User: The target is D-ribose pyranase from Actinomycetes.

Target sequence: MLLNLDPVLTGRMLLALDEMGHGDAVVIADAHFTAAKLARKHLIDLPGLTSPRVLAAIRSVVVPDTYAPSLELMECPDGLLPVQSELIAAARLDGAEHRLVERFAFYDLAAEAELVIRTGETRIYGNAIFHKGVTPVPEQGGQA

Starting minibinder sequence: GENFSEEDEEFLEYQARLALHRGYTDAEDYLSDEFVENLARFLGREPKEAREAFKRVFEEVKAQ

Predicted starting complex, target first:
Amino acid sequence: MLLNLDPVLTGRMLLALDEMGHGDAVVIADAHFTAAKLARKHLIDLPGLTSPRVLAAIRSVVVPDTYAPSLELMECPDGLLPVQSELIAAARLDGAEHRLVERFAFYDLAAEAELVIRTGETRIYGNAIFHKGVTPVPEQGGQA
Amino acid sequence: GENFSEEDEEFLEYQARLALHRGYTDAEDYLSDEFVENLARFLGREPKEAREAFKRVFEEVKAQ
């Protein structure tokens, strides 16, 4: 446990997030999503947490990419589901964009991610891909 | 043969859950050529094998 950090953010997760470059992706997967099949690099299991809760924690330490849509959700033919609205809210996009992606294209994108987090989210379509932006560099000593 | 890894079984189960969410009760009604082709690609199997695997898993998940 570290001061001023969401307790969801473990040391292993922080290391993986810090190592991500501009535009690199983290997948926040629901409990049924085949995270192990798609993870190419890092897989972290957080079985006691929902996917929006985990995304909110990640968003507290990374900014969204602004070069392209920073949040990608798997398109549901029946329209946007409540869990997906929660994911959009959790991402706090602040002007960055989201998009809906066809299911198999979503899997192709997820397979390229630097990090996959498998959550305890039981709602179907509870997955998201989040792209890391450029962390603003604080001005040296001059702002108060 | 038809022996799939744990990861491939989980992938098939997710696809079956998506179909059941849409209200499908018969796997054949869900098994379009496009779906089978994509499924086969992700499983690394022939379309015929992917189709049969999905039918098996769909029935297993539906029975839960």

Model: All structures and outcomes described here are computed predictions, plausible but not verified by measurement.

User: What does the binder substitution L43M do?

Model: L43, in helix 2, only grazes the target's K37. The mutant ranks about level with the starting design, which remains the reference. Methionine finds no lasting contact, so this position probably contributes little.

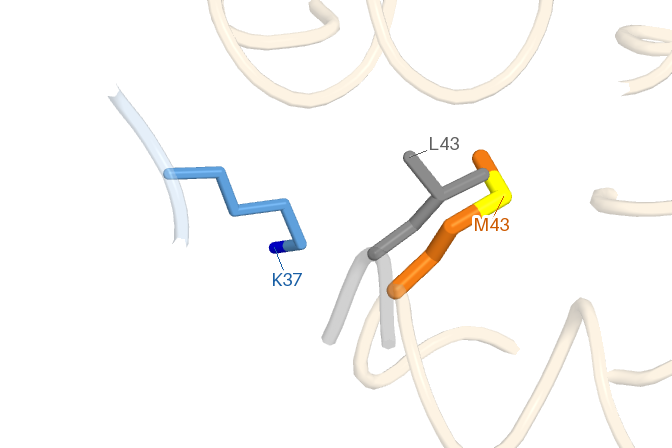
L43M beside target K37, with the old side chain in gray, the new one in orange and target residues in blue. Dashes in these pictures mark polar contacts in a single prediction; the text counts only contacts that most of the models share.

User: What about F11Y?

Model: F11, in helix 1, rests against target T34, K37 and Y107. This mutant ranks worse. Tyrosine keeps T34 and Y107 but loses K37, which suggests that the site does not easily accommodate the added hydroxyl.

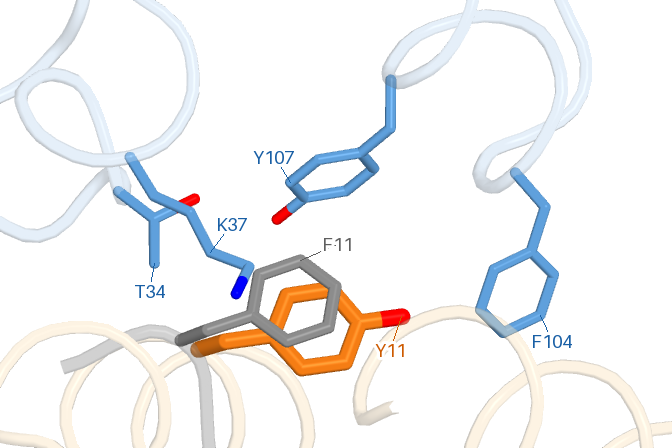
F11Y with target T34, K37, F104 and Y107.

User: And R41W?

Model: R41, in helix 2, forms a salt bridge with target D108. The substitution is predicted to be severely damaging, and the binder can no longer be placed with confidence. Trading a charge pair for a bulky, neutral ring is a plausible cause.

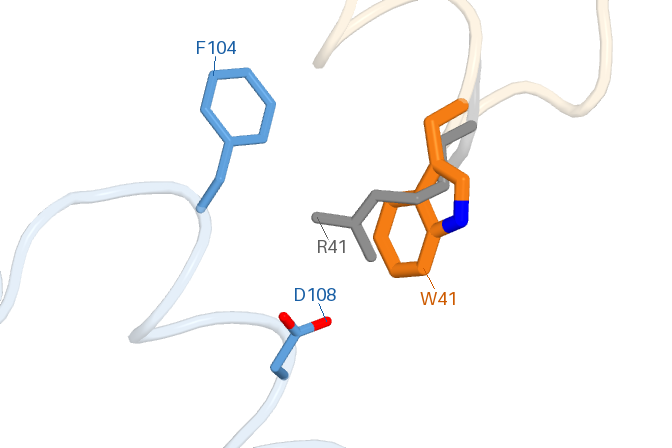
R41W near target F104 and D108.

User: How does R17K fare?

Model: R17, in helix 1, lies against target H32. The change is predicted to be tolerated, without displacing the reference. Lysine keeps that contact and adds a hydrogen bond to H32, so either long, positive side chain seems to serve.

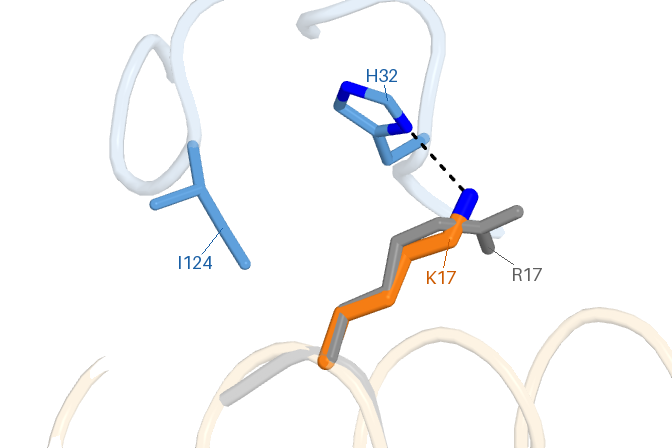
R17K with target H32 and I124.

User: What happens with F11L?

Model: This replaces the ring that touches target T34, K37 and Y107. The mutant ranks better and becomes the reference. Leucine reaches the same residues, while the binder's H21 gains contact with target Y125. A hydrophobic side chain smaller than phenylalanine or tyrosine may let helix 1 settle more comfortably.

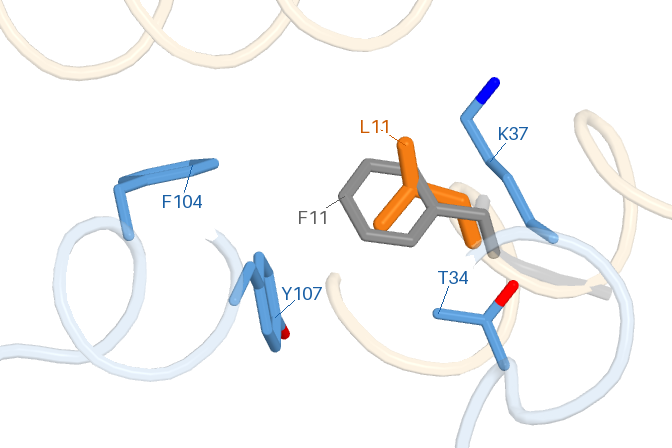
F11L among target T34, K37, F104 and Y107.

User: With L11 in place, what does H21V do?

Model: H21, in helix 1, leans on target I124 and Y125. Valine is computed to be strongly unfavorable, and no reliable arrangement of the complex emerges. It may be too short to cover this patch as a ring does, and its branching near the backbone suits helices poorly.

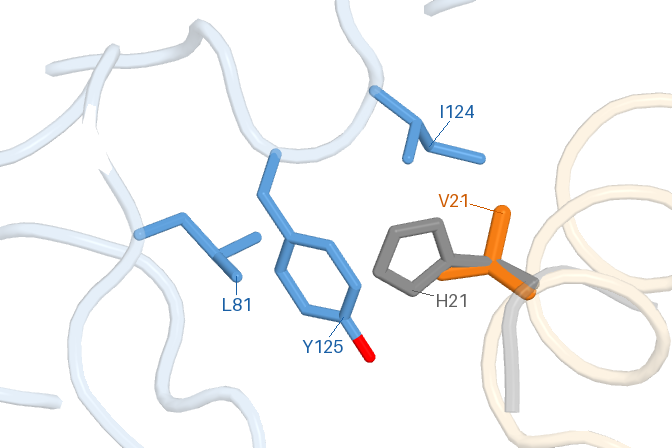
H21V laid onto the reference's pose, near target L81, I124 and Y125.

User: What about Y14Q together with R17I?

Model: Both are in helix 1. Y14 hydrogen-bonds to target D30 and N127 and nestles among D30, H32, F33, M74 and I124, while binder R17 touches target H32. The mutant ranks far worse, and its position on the target is uncertain. Losing the well-embedded tyrosine ring is a likely cause, but the effects of the two substitutions cannot be separated.

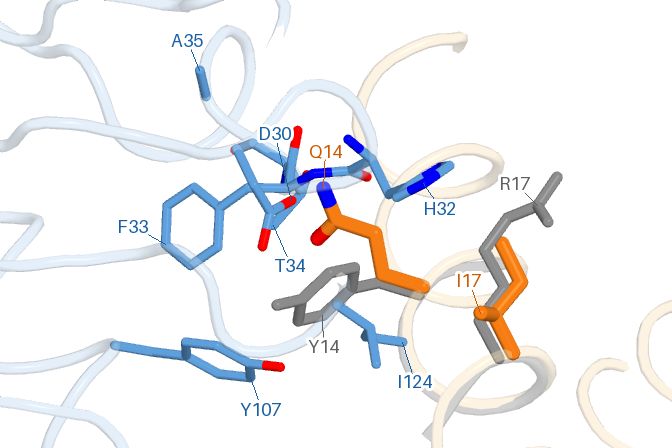
Y14Q and R17I laid onto the reference's pose, with target residues including D30, H32, F33 and I124.

User: And Q15E?

Model: Q15, in helix 1, hydrogen-bonds to target R103 and Y107 and lies against the latter's ring. Glutamate is predicted to be advantageous, so the reference now carries F11L and Q15E. E15 touches both residues, keeps the hydrogen bond to Y107 and forms a salt bridge with R103. Adding a complementary charge with little change in shape apparently outweighs the losses elsewhere: binder L11 parts from target Y107, and binder Y14 from target D30.

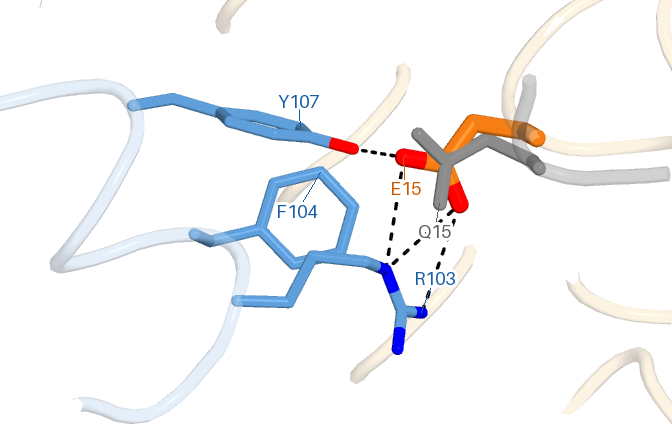
Q15E with target R103, F104 and Y107.

User: What does R22E do?

Model: R22, in helix 1, touches target P77 and forms a salt bridge with D78. The ranking is essentially unchanged, and the reference keeps arginine. Glutamate still touches P77, but pairs with target R103 and hydrogen-bonds to Y125, while binder E15 gains contact with target F104. With both charges available nearby, one salt bridge seems to stand in for another.

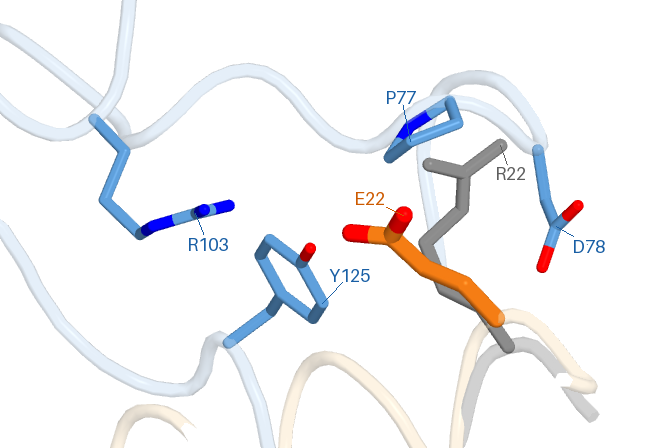
R22E among target P77, D78, R103 and Y125.

User: How about F35I?

Model: F35, in helix 2, sits against target F104. The substitution is computed to be neutral and is not carried forward. Isoleucine keeps that contact, binder L39 also meets F104, and binder L11 regains target Y107. Hydrophobic contact at position 35 apparently needs no aromatic ring.

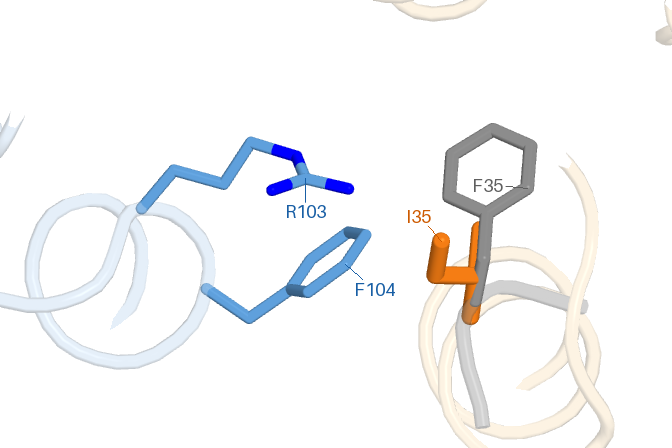
F35I beside target R103 and F104.

User: What happens with L18M?

Model: L18, in helix 1, fits among target M74, R103, I124 and Y125. Methionine is computed to be unfavorable. It loses target M74, as does binder Y14, and binder H21 loses target Y125. Gains elsewhere, including Y14's restored hydrogen bond to target D30, do not compensate. Leucine's compact, branched shape probably fills this spot better than a flexible, unbranched chain.

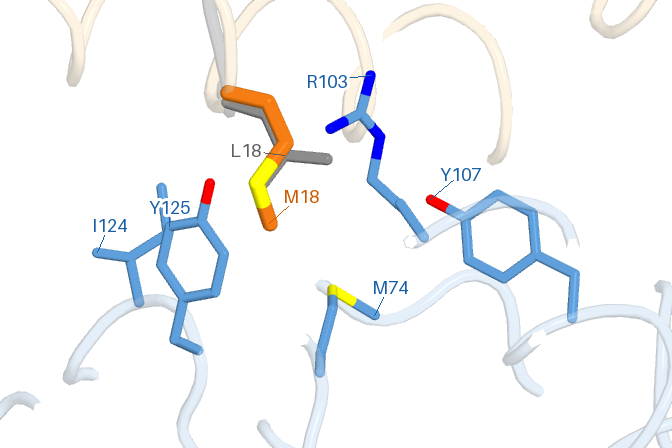
L18M with target M74, R103, Y107, I124 and Y125.

User: And L11A combined with R22K?

Model: In the reference, L11 touches target T34, and R22 engages target P77 and D78. This pair is predicted to be highly damaging. Alanine still touches T34, and lysine keeps P77 but loses the salt bridge and sits near the target's positive R103. Binder H21 loses target Y125, although binder F42 gains target T34 and K37. Charge repulsion and an underfilled space at position 11 could both contribute.

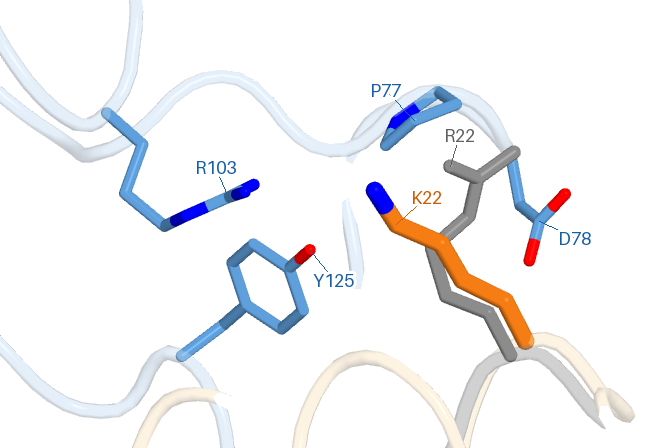
R22K with target P77, D78, R103 and Y125.

User: What does L39Y do?

Model: L39, in helix 2, makes only glancing contact with target F104. The mutant ranks worse. Tyrosine brushes F104 just as lightly, so the contacts do not explain the result.

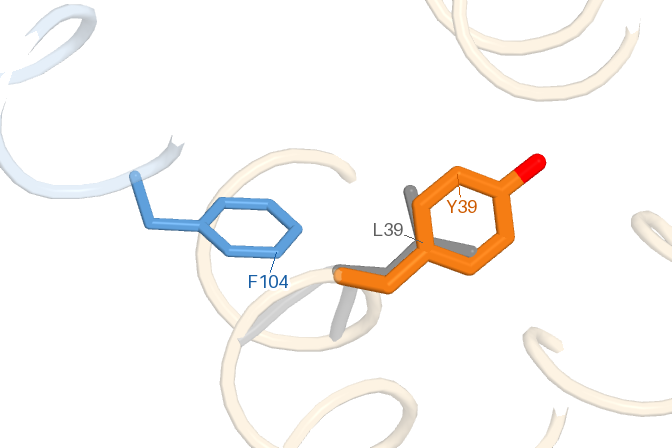
L39Y beside target F104.

User: How about L18K with R22F?

Model: L18 lies among target M74, R103, I124 and Y125, while R22 meets target P77 and pairs with D78. The combination is computed to be very unfavorable. Lysine hydrogen-bonds to target Y107, but loses M74 and brings a positive charge close to R103. Phenylalanine spreads over target C76, P77, D78 and Y125 without a salt bridge. The binder's Y14, E15 and H21 each lose some packing, despite gains elsewhere. A repelled charge in a largely hydrophobic site is a likely problem, though neither substitution is isolated.

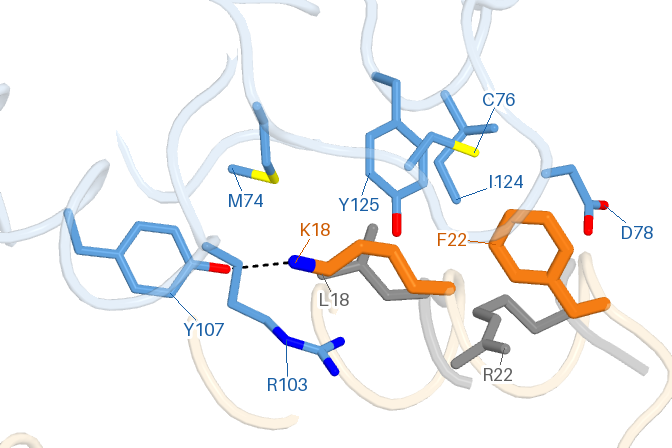
L18K and R22F with target residues including M74, C76, D78, R103 and Y125.

User: What about L11F with R22P?

Model: L11 touches target T34, and R22 contacts target P77 and D78. The mutant ranks worse than the reference. Phenylalanine again reaches target T34, K37 and Y107, while proline holds no stable contact. Binder Y24 gains target C76, but binder Y14 and H21 lose target M74 and Y125, respectively. Undoing F11L may cost something, as may proline, which removes the salt bridge and tends to disturb helices.

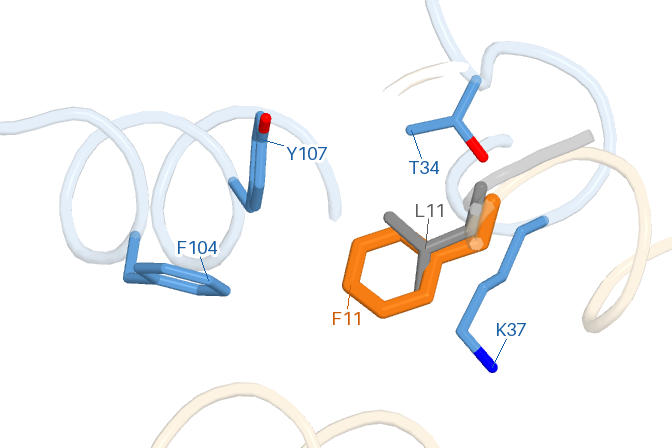
L11F with target T34, K37, F104 and Y107.

User: And H21F together with F35V?

Model: H21 rests on target I124 and Y125, and F35 on target F104. This mutant is computed to be favorable and becomes the reference. F21 keeps histidine's partners and extends to target L81, while V35 still meets F104. Binder L11 gains a backbone hydrogen bond to target T34 and contact with Y107, binder E15 reaches target F104, and binder L18 loses target R103. A larger, more hydrophobic ring plausibly suits the patch around position 21, but the credit cannot go to either substitution alone.

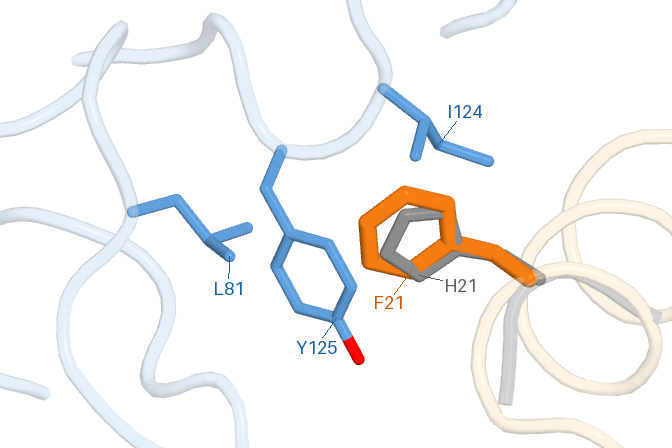
H21F with target L81, I124 and Y125.

User: Which design is best overall?

Model: The one carrying F11L, Q15E, H21F and F35V, which ranks far better than the start and has a confidently predicted interface.

Final sequence: GENFSEEDEELLEYEARLALFRGYTDAEDYLSDEVVENLARFLGREPKEAREAFKRVFEEVKAQ

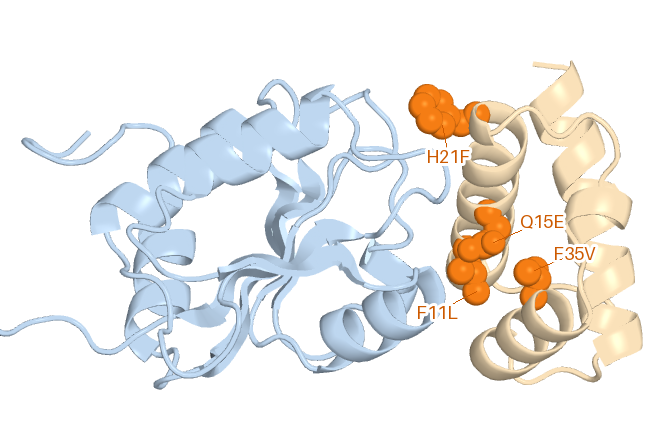
The whole final complex, with the target in pale blue, the binder in pale orange and side chains that differ from the start as orange spheres.

User: What does this target want from a binder?

Model: The predictions favor a hydrophobic face on helix 1. That means a medium-sized side chain such as L11 against target T34 and Y107, leucine at 18 against target M74, I124 and Y125, and a ring at 21 beside target L81, I124 and Y125. Binder Y14, lodged near target H32 and F33 and hydrogen-bonded to N127, looks worth keeping, though it is only replaced as part of a pair. On helix 2, the binder's V35, N38, L39 and F42 cover target F104, and a smaller hydrophobic residue seems sufficient at 35.

Around this core, the predictions favor complementary charges, especially binder E15 with target R103 and binder R41 with target D108. The binder's D8, E10 and R22 also pair with target K37, R118 and D78, respectively, although position 22 accepts glutamate too.

They disfavor aromatic rings at 11, methionine at 18, valine at 21, tyrosine at 39 and tryptophan at 41. Less certainly, since the evidence comes from paired substitutions, they also argue against alanine at 11, proline at 22 and lysine close to the target's R103.